A phenylalanine on a strand of the target marks this binding site, and the binder's second helix rests against its ring. The target is a HicB-like antitoxin domain-containing protein from the Patescibacteria group, and the binder is a 94-residue minibinder.

Target sequence: MKTNTNYTFRIIIEPDEGGAFHGYVPALSGCHTFGPTIEETRKNLKDAISIYVSSLVADGECVPQDKSFESFETVTKKELEAVYA

Starting binder: SIELEELSLEEFVDLMVDGVENGIELPIKSVIYRVKKKGEIRVAVVKGKPISLAKQRRMLELVLERLKRIAKEHPQLKEEVKESIKKIEEFLAQ

Co-folded model of the target and the binder:
């Protein structure tokens, strides 16, 4: 048993109807939360992650690792105009 | 401390659908469900301040999308999730 293992996950928090937020974890399908702010949604999601991972560990299942690379790209209006010109 | 309740898939879907149909705002902030290694679906809900009926409906939409993926990825569970998918689809079509 490895008592010093840390688990790290990429999370997604997106706006939902009414100015609230929906949070989920791509590597942990079925882990969802809602909150009124990004900060509260992040806190709720961390709790949900802990529950999900604890369930996996208790059942002797492997904890999925997030191996994704992600980055942000911006396409400007000028760049779009060059494509359609 | 985290207030957690474990439900079967069927119990969870019934709770959420009945909630919206009866105008009941359920005190649920998080839903955790996964396919366990032995092939069963387990659902846990984390209690919190009540979510709006619109959010309960949104949660059912998310669950529906995921159940369809589960049926595809785990053919042995196709019949188990079939009734839950049907119930959610019929509810959303109203």
């Amino acid at each position: 048993m490895k008592t010093n293992t840390n688990y790290t996950f990429r999370i997604i928090i997106e706006p939902d109807e009414g100015g609230a937020f929906h949070g989920y974890v791509p590597a942990l399908s079925g882990c969802h939360t809602f909150g009124p702010t990004i900060e509260e949604t992040r806190k709720n999601l961390k709790d949900a992650i802990s529950i999900y991972v604890s369930s996996l560990v208790a059942d002797g299942e492997c904890v999925p690792q997030d191996k994704s690379f992600e980055s942000f790209e911006t396409v400007t209006k000028k760049e779009l105009e060059a494509v359609y010109a | 401390s985290i207030e957690l309740e474990e439900l079967s898939l069927e119990e969870f879907v019934d709770l959420m659908v009945d909630g919206v149909e009866n105008g009941i705002e359920l005190p649920i902030k998080s839903v955790i469900y996964r396919v366990k290694k032995k092939g069963e679906i387990r659902v846990a809900v984390v209690k919190g301040k009540p979510i709006s009926l619109a959010k309960q409906r949104r949660m059912l939409e998310l669950v529906l999308e995921r159940l369809k993926r589960i049926a595809k990825e785990h053919p042995q569970l196709k019949e188990e999730v079939k009734e839950s998918i049907k119930k959610i689809e019929e509810f959303l079509a109203q």

None of these binders has been made or tested, so all structures and outcomes are computed rather than measured. Each round alters the best design so far, called the baseline, and is compared with it. Changes always refer to the binder.

## Round 1: L4I

Binder Leu4, in the first strand, leans on target Ile51. If the binder carried L4I, would its binding get stronger?

No, predicted binding stays about the same, and the baseline stands. Isoleucine meets the same residue, probably offering an equivalent hydrophobic surface.

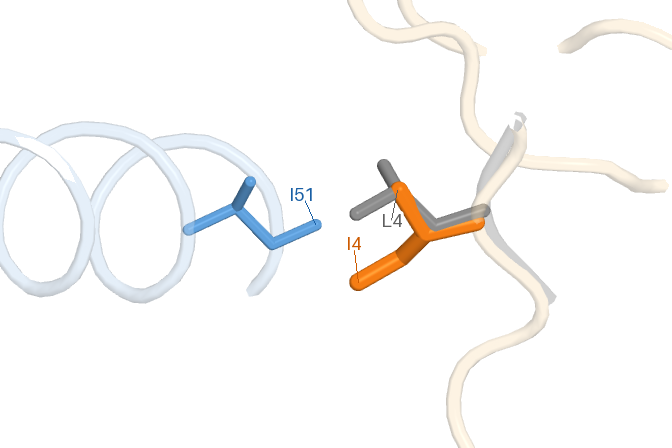
L4I beside target Ile51, with the old side chain gray, the new one orange and the target blue. Only one of the repeated predictions is pictured each time, with dashes for its possible hydrogen bonds; the description keeps to bonds found in a majority of the models.

## Round 2: L4H/K29P

Binder Leu4 touches target Ile51, while loop residue Lys29 hydrogen-bonds to target Asn44 and, through its backbone, to Thr33 and Phe34. Does L4H/K29P compromise recognition of the target?

No, predicted recognition improves greatly, and this becomes the baseline. His4 still touches target Ile51. Pro29 keeps the backbone bond to target Phe34 and rests against Asn44. Binder Arg42 takes over from Lys36 in a salt bridge to target Asp59 and also reaches target Ser55. Proline may stiffen the entry to the binder's second strand, but neither change is tested alone.

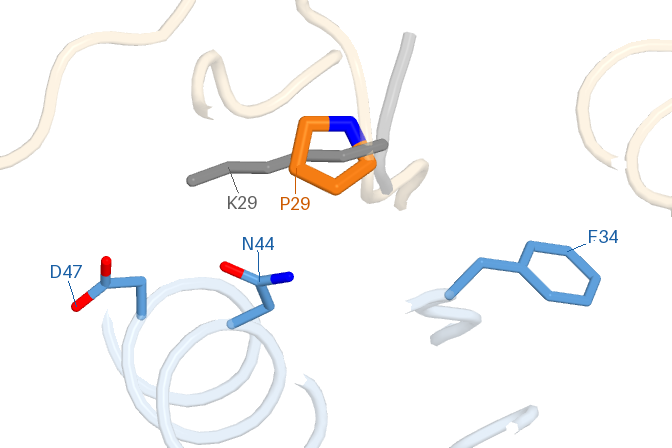
K29P with target Phe34, Asn44 and Asp47.

## Round 3: K36T/K55S

Binder Lys36 only grazes target Asp59 and Glu61. Binder Lys55, in the second helix, forms a salt bridge with target Asp16, bonds to the Glu17 backbone and touches Ala20 and Phe34. Is K36T/K55S neutral as far as binding goes?

No, it is predicted to be beneficial, and both changes are kept. Thr36 remains peripheral, binder Ser55 touches only target Phe34, and binder Ile51 joins it there. A shorter side chain may let the binder settle around that ring, although the contacts do not clearly explain the gain.

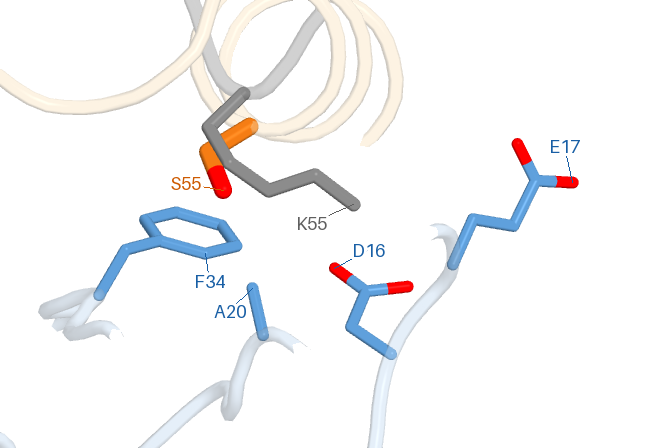
K55S with target Asp16, Glu17, Ala20 and Phe34.

## Round 4: I32W/Y33N

In the binder's second strand, Ile32 sits against target Ala48, Ile51 and Tyr52, and Tyr33 contacts target Gly30 and His32. Would you expect I32W/Y33N to destabilise the complex?

No, modelled stability stays about the same, and neither change is kept. Trp32 spreads across target Cys31, Ile51, Tyr52 and Ser55, while Asn33 retains just the backbone bond to target Gly30. Gains and losses may cancel.

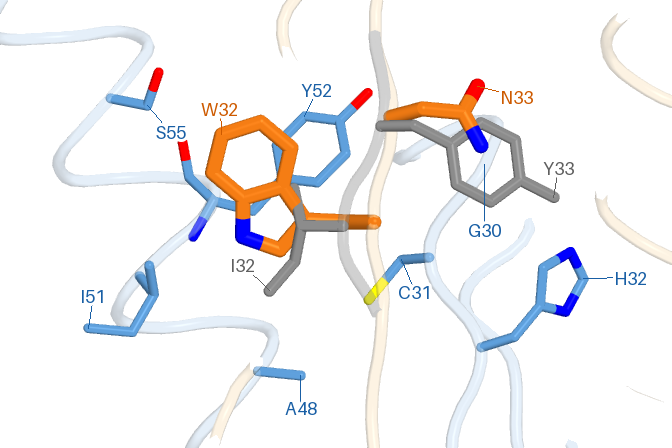
I32W/Y33N with target Gly30, Cys31, His32, Ile51 and Tyr52.

## Round 5: I2A/R66Q

Binder Ile2, in a loop, touches target Asp47 and Ile51, and Arg66 of the second helix hydrogen-bonds to target Ser29. Would I2A/R66Q strengthen binding?

No, predicted binding is similar, so the baseline holds. Ala2 reaches only target Asp47, suggesting that the lost contact matters little, and glutamine supplies the hydrogen bond without a charge.

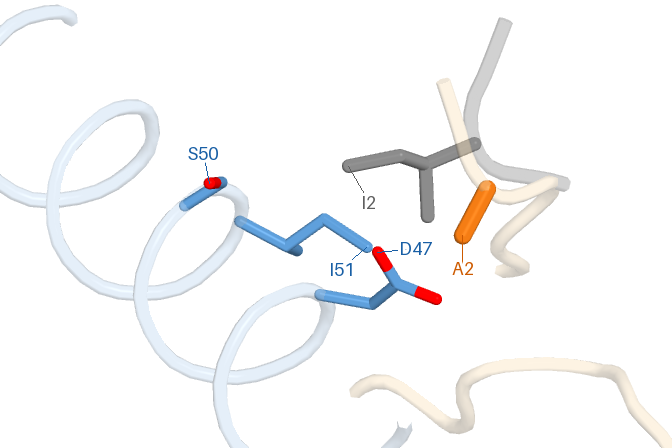
I2A with target Asp47, Ser50 and Ile51.

## Round 6: P29L/S55E

Binder Pro29 makes backbone bonds to target Thr33 and Phe34 and touches Asn44, while binder Ser55 rests on target Phe34. Does P29L/S55E compromise recognition?

Yes, predicted recognition suffers, and the pair is dropped. Leu29 keeps proline's contacts and Glu55 adds target Ala20, but binder Val46 loses target Ile51 and binder Leu62 loses target Phe34. A looser loop could be responsible, as could a negative charge near target Asp16.

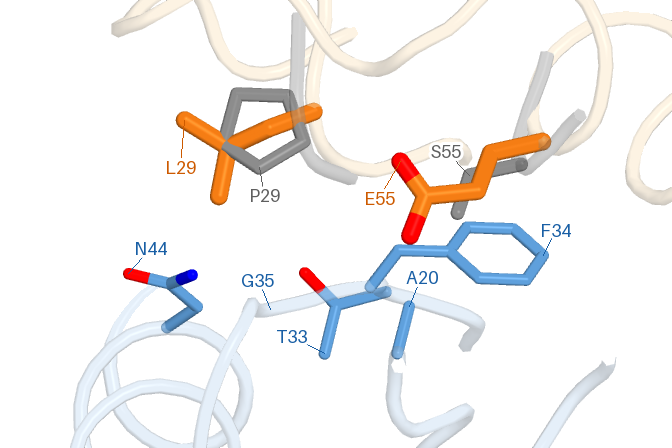
P29L/S55E with target Ala20, Thr33, Phe34 and Asn44.

## Round 7: K37N

Binder Lys37, in a loop, touches target Glu61 and bonds to it through the backbone. Is K37N a neutral change?

Yes, it is computed to be neutral, and lysine stays. Asn37 makes the same contacts, probably because a backbone bond asks little of the side chain.

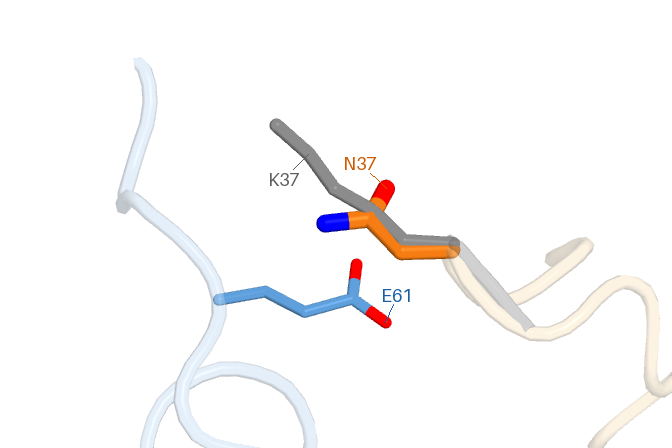
K37N with target Glu61.

## Round 8: I32A

Binder Ile32 lies against Ala48, Ile51 and Tyr52 on the target's helix. Would you expect I32A to destabilise the complex?

No, predicted stability is about the same, and the baseline remains. Ala32 reaches only target Tyr52, and binder Tyr33 loses target His32. Bulk at this position appears less important than its contacts suggest.

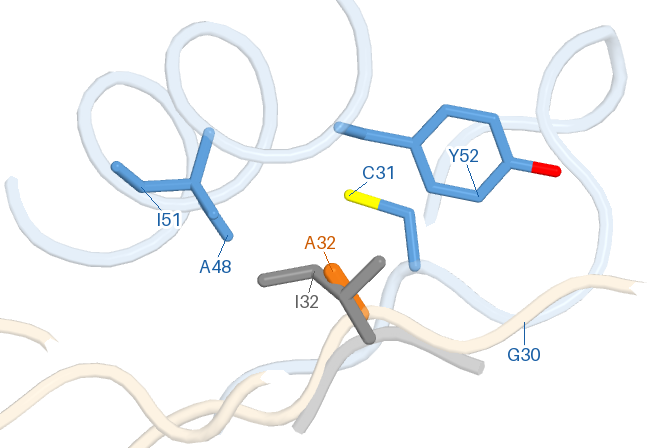
I32A with target Ala48, Ile51 and Tyr52.

## Round 9: V31K/V46F

Binder Val31 pairs backbone to backbone with target His32, and Val46, in the third strand, touches target Ile51. If the binder carried V31K/V46F, would it bind more strongly?

No, predicted binding weakens sharply, and the pair is discarded. Lys31 keeps the backbone bond and Phe46 adds target Ala48, but binder Tyr33 loses target His32 and binder Arg58 loses target Asp16. The lysine may disturb its neighbours, or the ring may crowd the interface.

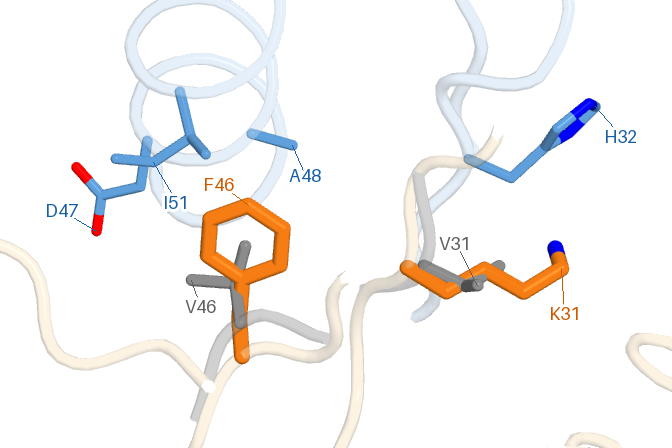
V31K/V46F with target His32, Asp47, Ala48 and Ile51.

## Round 10: I51L/L62S

Binder Ile51, in a loop, touches target Phe34, and Leu62 of the second helix covers target His22, His32 and Phe34. Does I51L/L62S compromise recognition?

Yes, recognition is predicted to worsen, so the baseline stands. Leu51 keeps its contact, while Ser62 hardly reaches target His32. A polar group may suit this aromatic patch poorly, though I51L could contribute too.

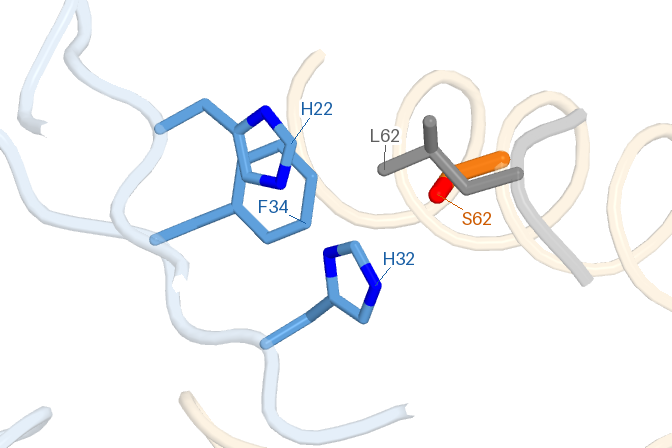
L62S with target His22, His32 and Phe34.

## Round 11: V46L/L62P

Binder Val46 meets target Ile51, and binder Leu62 covers that same aromatic patch. Is V46L/L62P neutral for binding?

Yes, the prediction is neutral, and neither change is kept. Leu46 extends to target Asp47 and Ala48, while Pro62 touches only target His32. The added packing may offset the loss, although proline generally strains a helix.

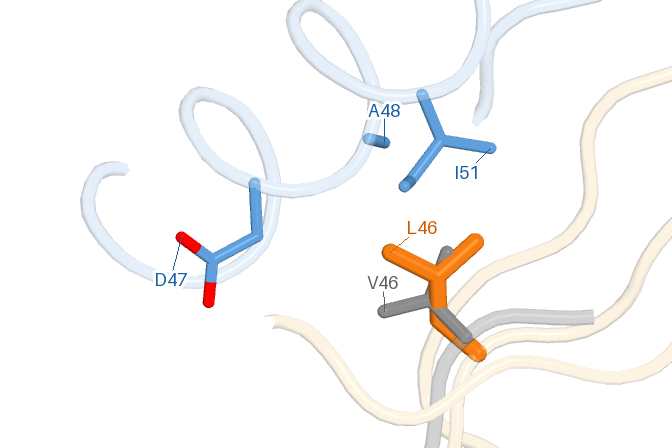
V46L with target Asp47, Ala48 and Ile51.

## Round 12: I32V

Binder Ile32 contacts target Ala48, Ile51 and Tyr52. Should I32V destabilise the complex?

No, computed stability is much the same, and isoleucine stays. Valine keeps those partners and adds target Cys31, as seems reasonable for a similar branched, hydrophobic residue.

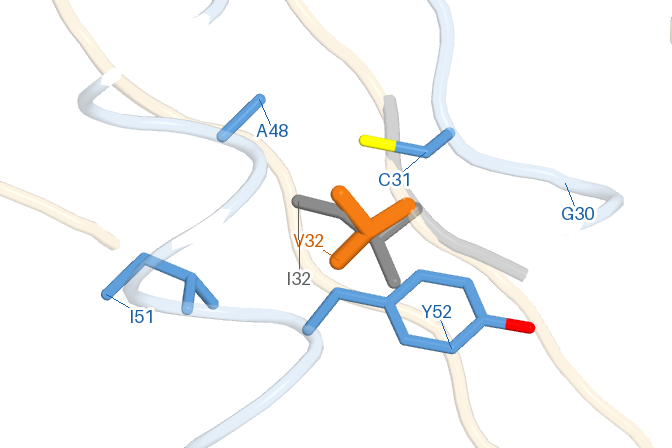
I32V with target Cys31, Ala48, Ile51 and Tyr52.

## Round 13: H4F

Binder His4 rests on target Ile51. Would H4F make binding stronger?

No, predicted binding stays level, and histidine remains. Phenylalanine makes the same contact. The tolerance of this position hints that proline drives the gain in round 2, without proving it.

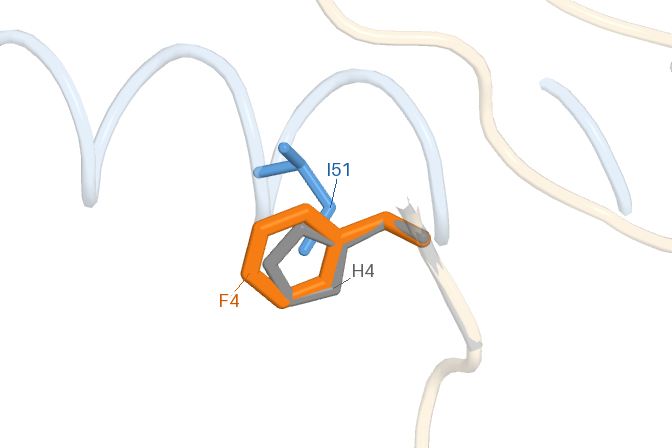
H4F with target Ile51.

## Round 14: I32K/L62M

Binder Ile32 faces target Ala48, Ile51 and Tyr52, and binder Leu62 faces target His22, His32 and Phe34. Does I32K/L62M compromise recognition?

Yes, predicted recognition is severely compromised, and the pair is dropped. Met62 preserves leucine's contacts. Lys32 keeps target Tyr52 and bonds to target Ser55, but leaves Ala48 and Ile51. Since alanine loses those contacts harmlessly, charge in a hydrophobic site is the likelier cause, though it is not isolated.

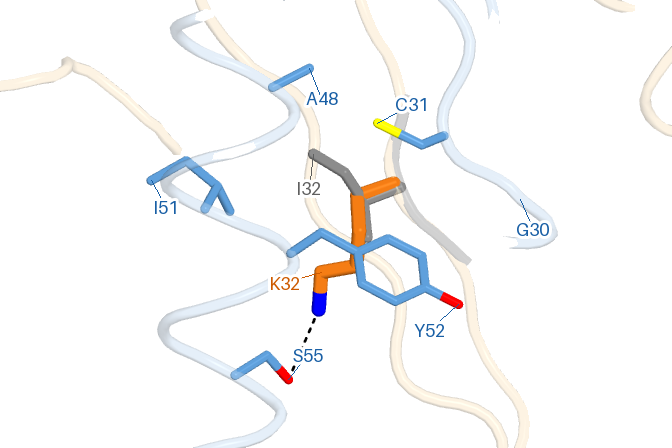
I32K with target Ala48, Ile51, Tyr52 and Ser55.

## Round 15: Y33V

Binder Tyr33 pairs with the backbone of target Gly30, lies against Gly30 and His32, and hydrogen-bonds to the latter. Is Y33V a neutral change?

No, it is predicted to be beneficial and joins the baseline. Val33 keeps only the backbone bond, while binder Arg66 settles against target Ser29 and Gly30, and binder Val46 reaches target Ala48. Valine's preference for strands may steady the pairing, an advantage the earlier asparagine would lack.

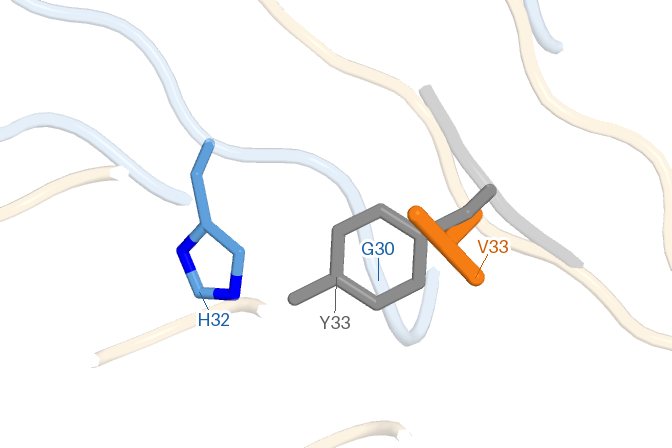
Y33V with target Gly30 and His32.

## Round 16: S30L

Binder Ser30, in the second strand, touches and hydrogen-bonds to target Thr33. Would you expect S30L to destabilise the complex?

Yes, the modelled complex is strongly destabilised, so serine stays. Leu30 touches target Thr33, Asp47 and Ala48 but loses the hydrogen bond. Binder Pro29 parts from target Asn44, and binder Val46 from target Ala48 and Ile51. The site probably needs something small and polar.

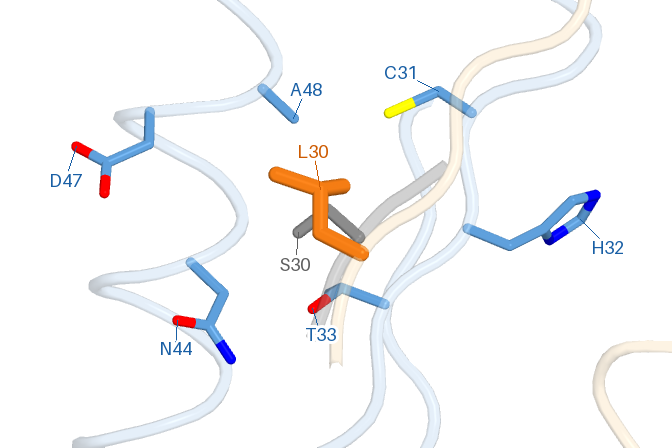
S30L with target Thr33, Asn44, Asp47 and Ala48.

## Round 17: V31T

Binder Val31 shares a backbone bond with target His32. If the binder carried V31T, would binding get stronger?

No, predicted binding is about the same, and valine remains. Thr31 keeps the bond, and binder Met59 gains contact with target His32. Threonine's valine-like shape probably suits the strand.

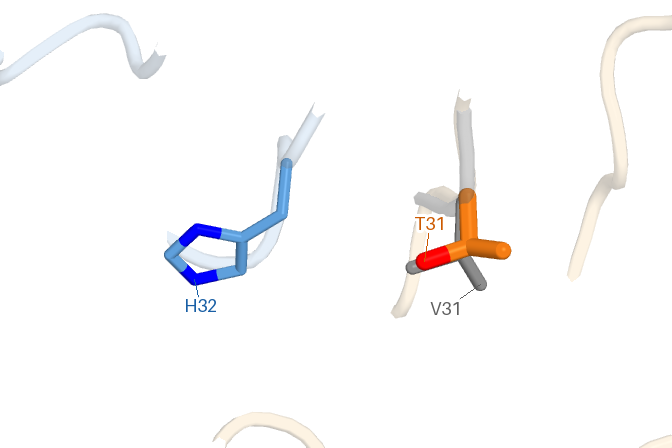
V31T with target His32.

## Round 18: V31Y/L62A

Binder Val31 pairs with target His32, which binder Leu62 touches along with target His22 and Phe34. Does V31Y/L62A compromise recognition?

No, predicted recognition is essentially unaffected, and the baseline holds. Ala62 makes only faint contact, but Tyr31 keeps the backbone bond and now lies against target His32. Its ring may make up for the missing leucine.

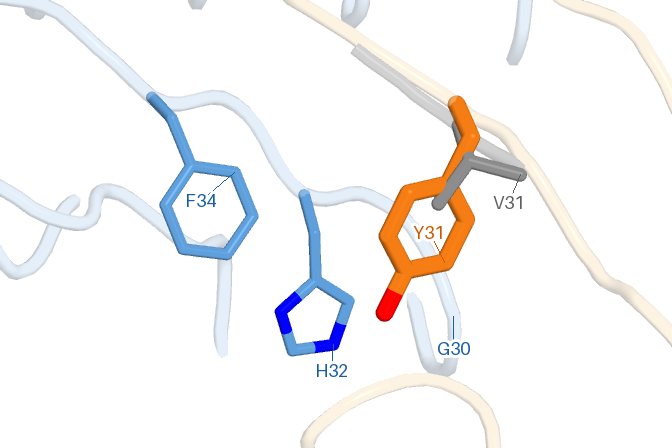
V31Y with target Gly30, His32 and Phe34.

## Round 19: E21K/R66E

Binder Glu21, in the first helix, has no lasting target contact, and binder Arg66 lies against target Ser29 and Gly30. Is E21K/R66E neutral for binding?

Yes, it is predicted to be neutral and is not kept. Lys21 stays off the interface, while Glu66 bonds to target Ser29 and touches Gly30. Charge seems to matter little here.

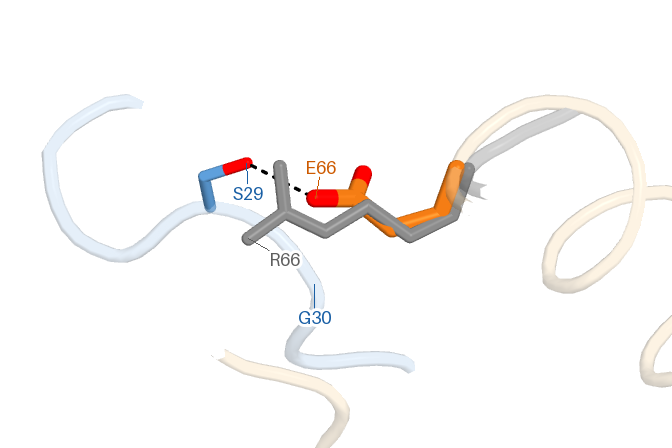
R66E with target Ser29 and Gly30.

## Which design ranks highest?

The baseline from round 15, carrying L4H/K29P/Y33V/K36T/K55S, ranks far above the start, and its interface is predicted with confidence.

Final binder: SIEHEELSLEEFVDLMVDGVENGIELPIPSVIVRVTKKGEIRVAVVKGKPISLASQRRMLELVLERLKRIAKEHPQLKEEVKESIKKIEEFLAQ

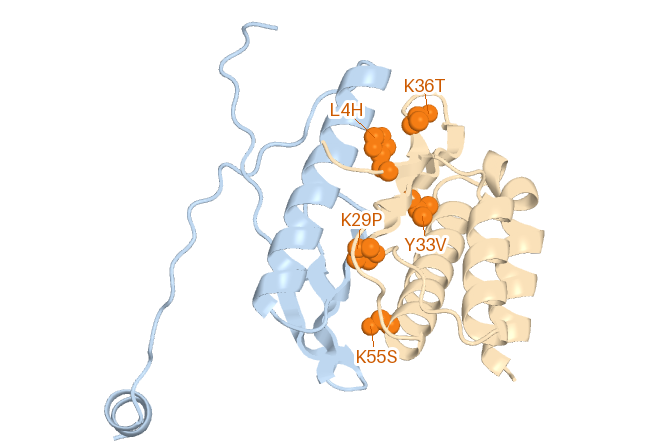
The final complex, with the target pale blue, the binder pale orange and side chains that differ from the start as orange spheres.

## What does this target want from a binder?

The predictions favor a binder strand whose positions 29, 31 and 33 pair with the backbones of target Phe34, His32 and Gly30. Along it they favor proline at 29, a small hydrogen-bonding serine at 30, an uncharged residue at 31, a hydrophobic one of almost any size at 32, and valine at 33.

Beside this strand, binder positions 51, 55, 58, 59 and 62 surround target Phe34, with serine at 55 and a nonpolar residue at 62 in the better-ranked designs. Binder Val46 offers an aliphatic surface to the target's helix. Binder Arg34 forms salt bridges with target Asp59 and Glu61, and binder Arg42 with Asp59, though neither arginine is varied. Binder positions 2, 4, 37 and 66 appear tolerant.

The clearest thing to avoid is a bulky hydrophobic residue at binder position 30. The predictions also disfavor designs with lysine at 31 or 32, phenylalanine at 46, leucine at 29, glutamate at 55 or serine at 62, although each of these is seen only alongside another change.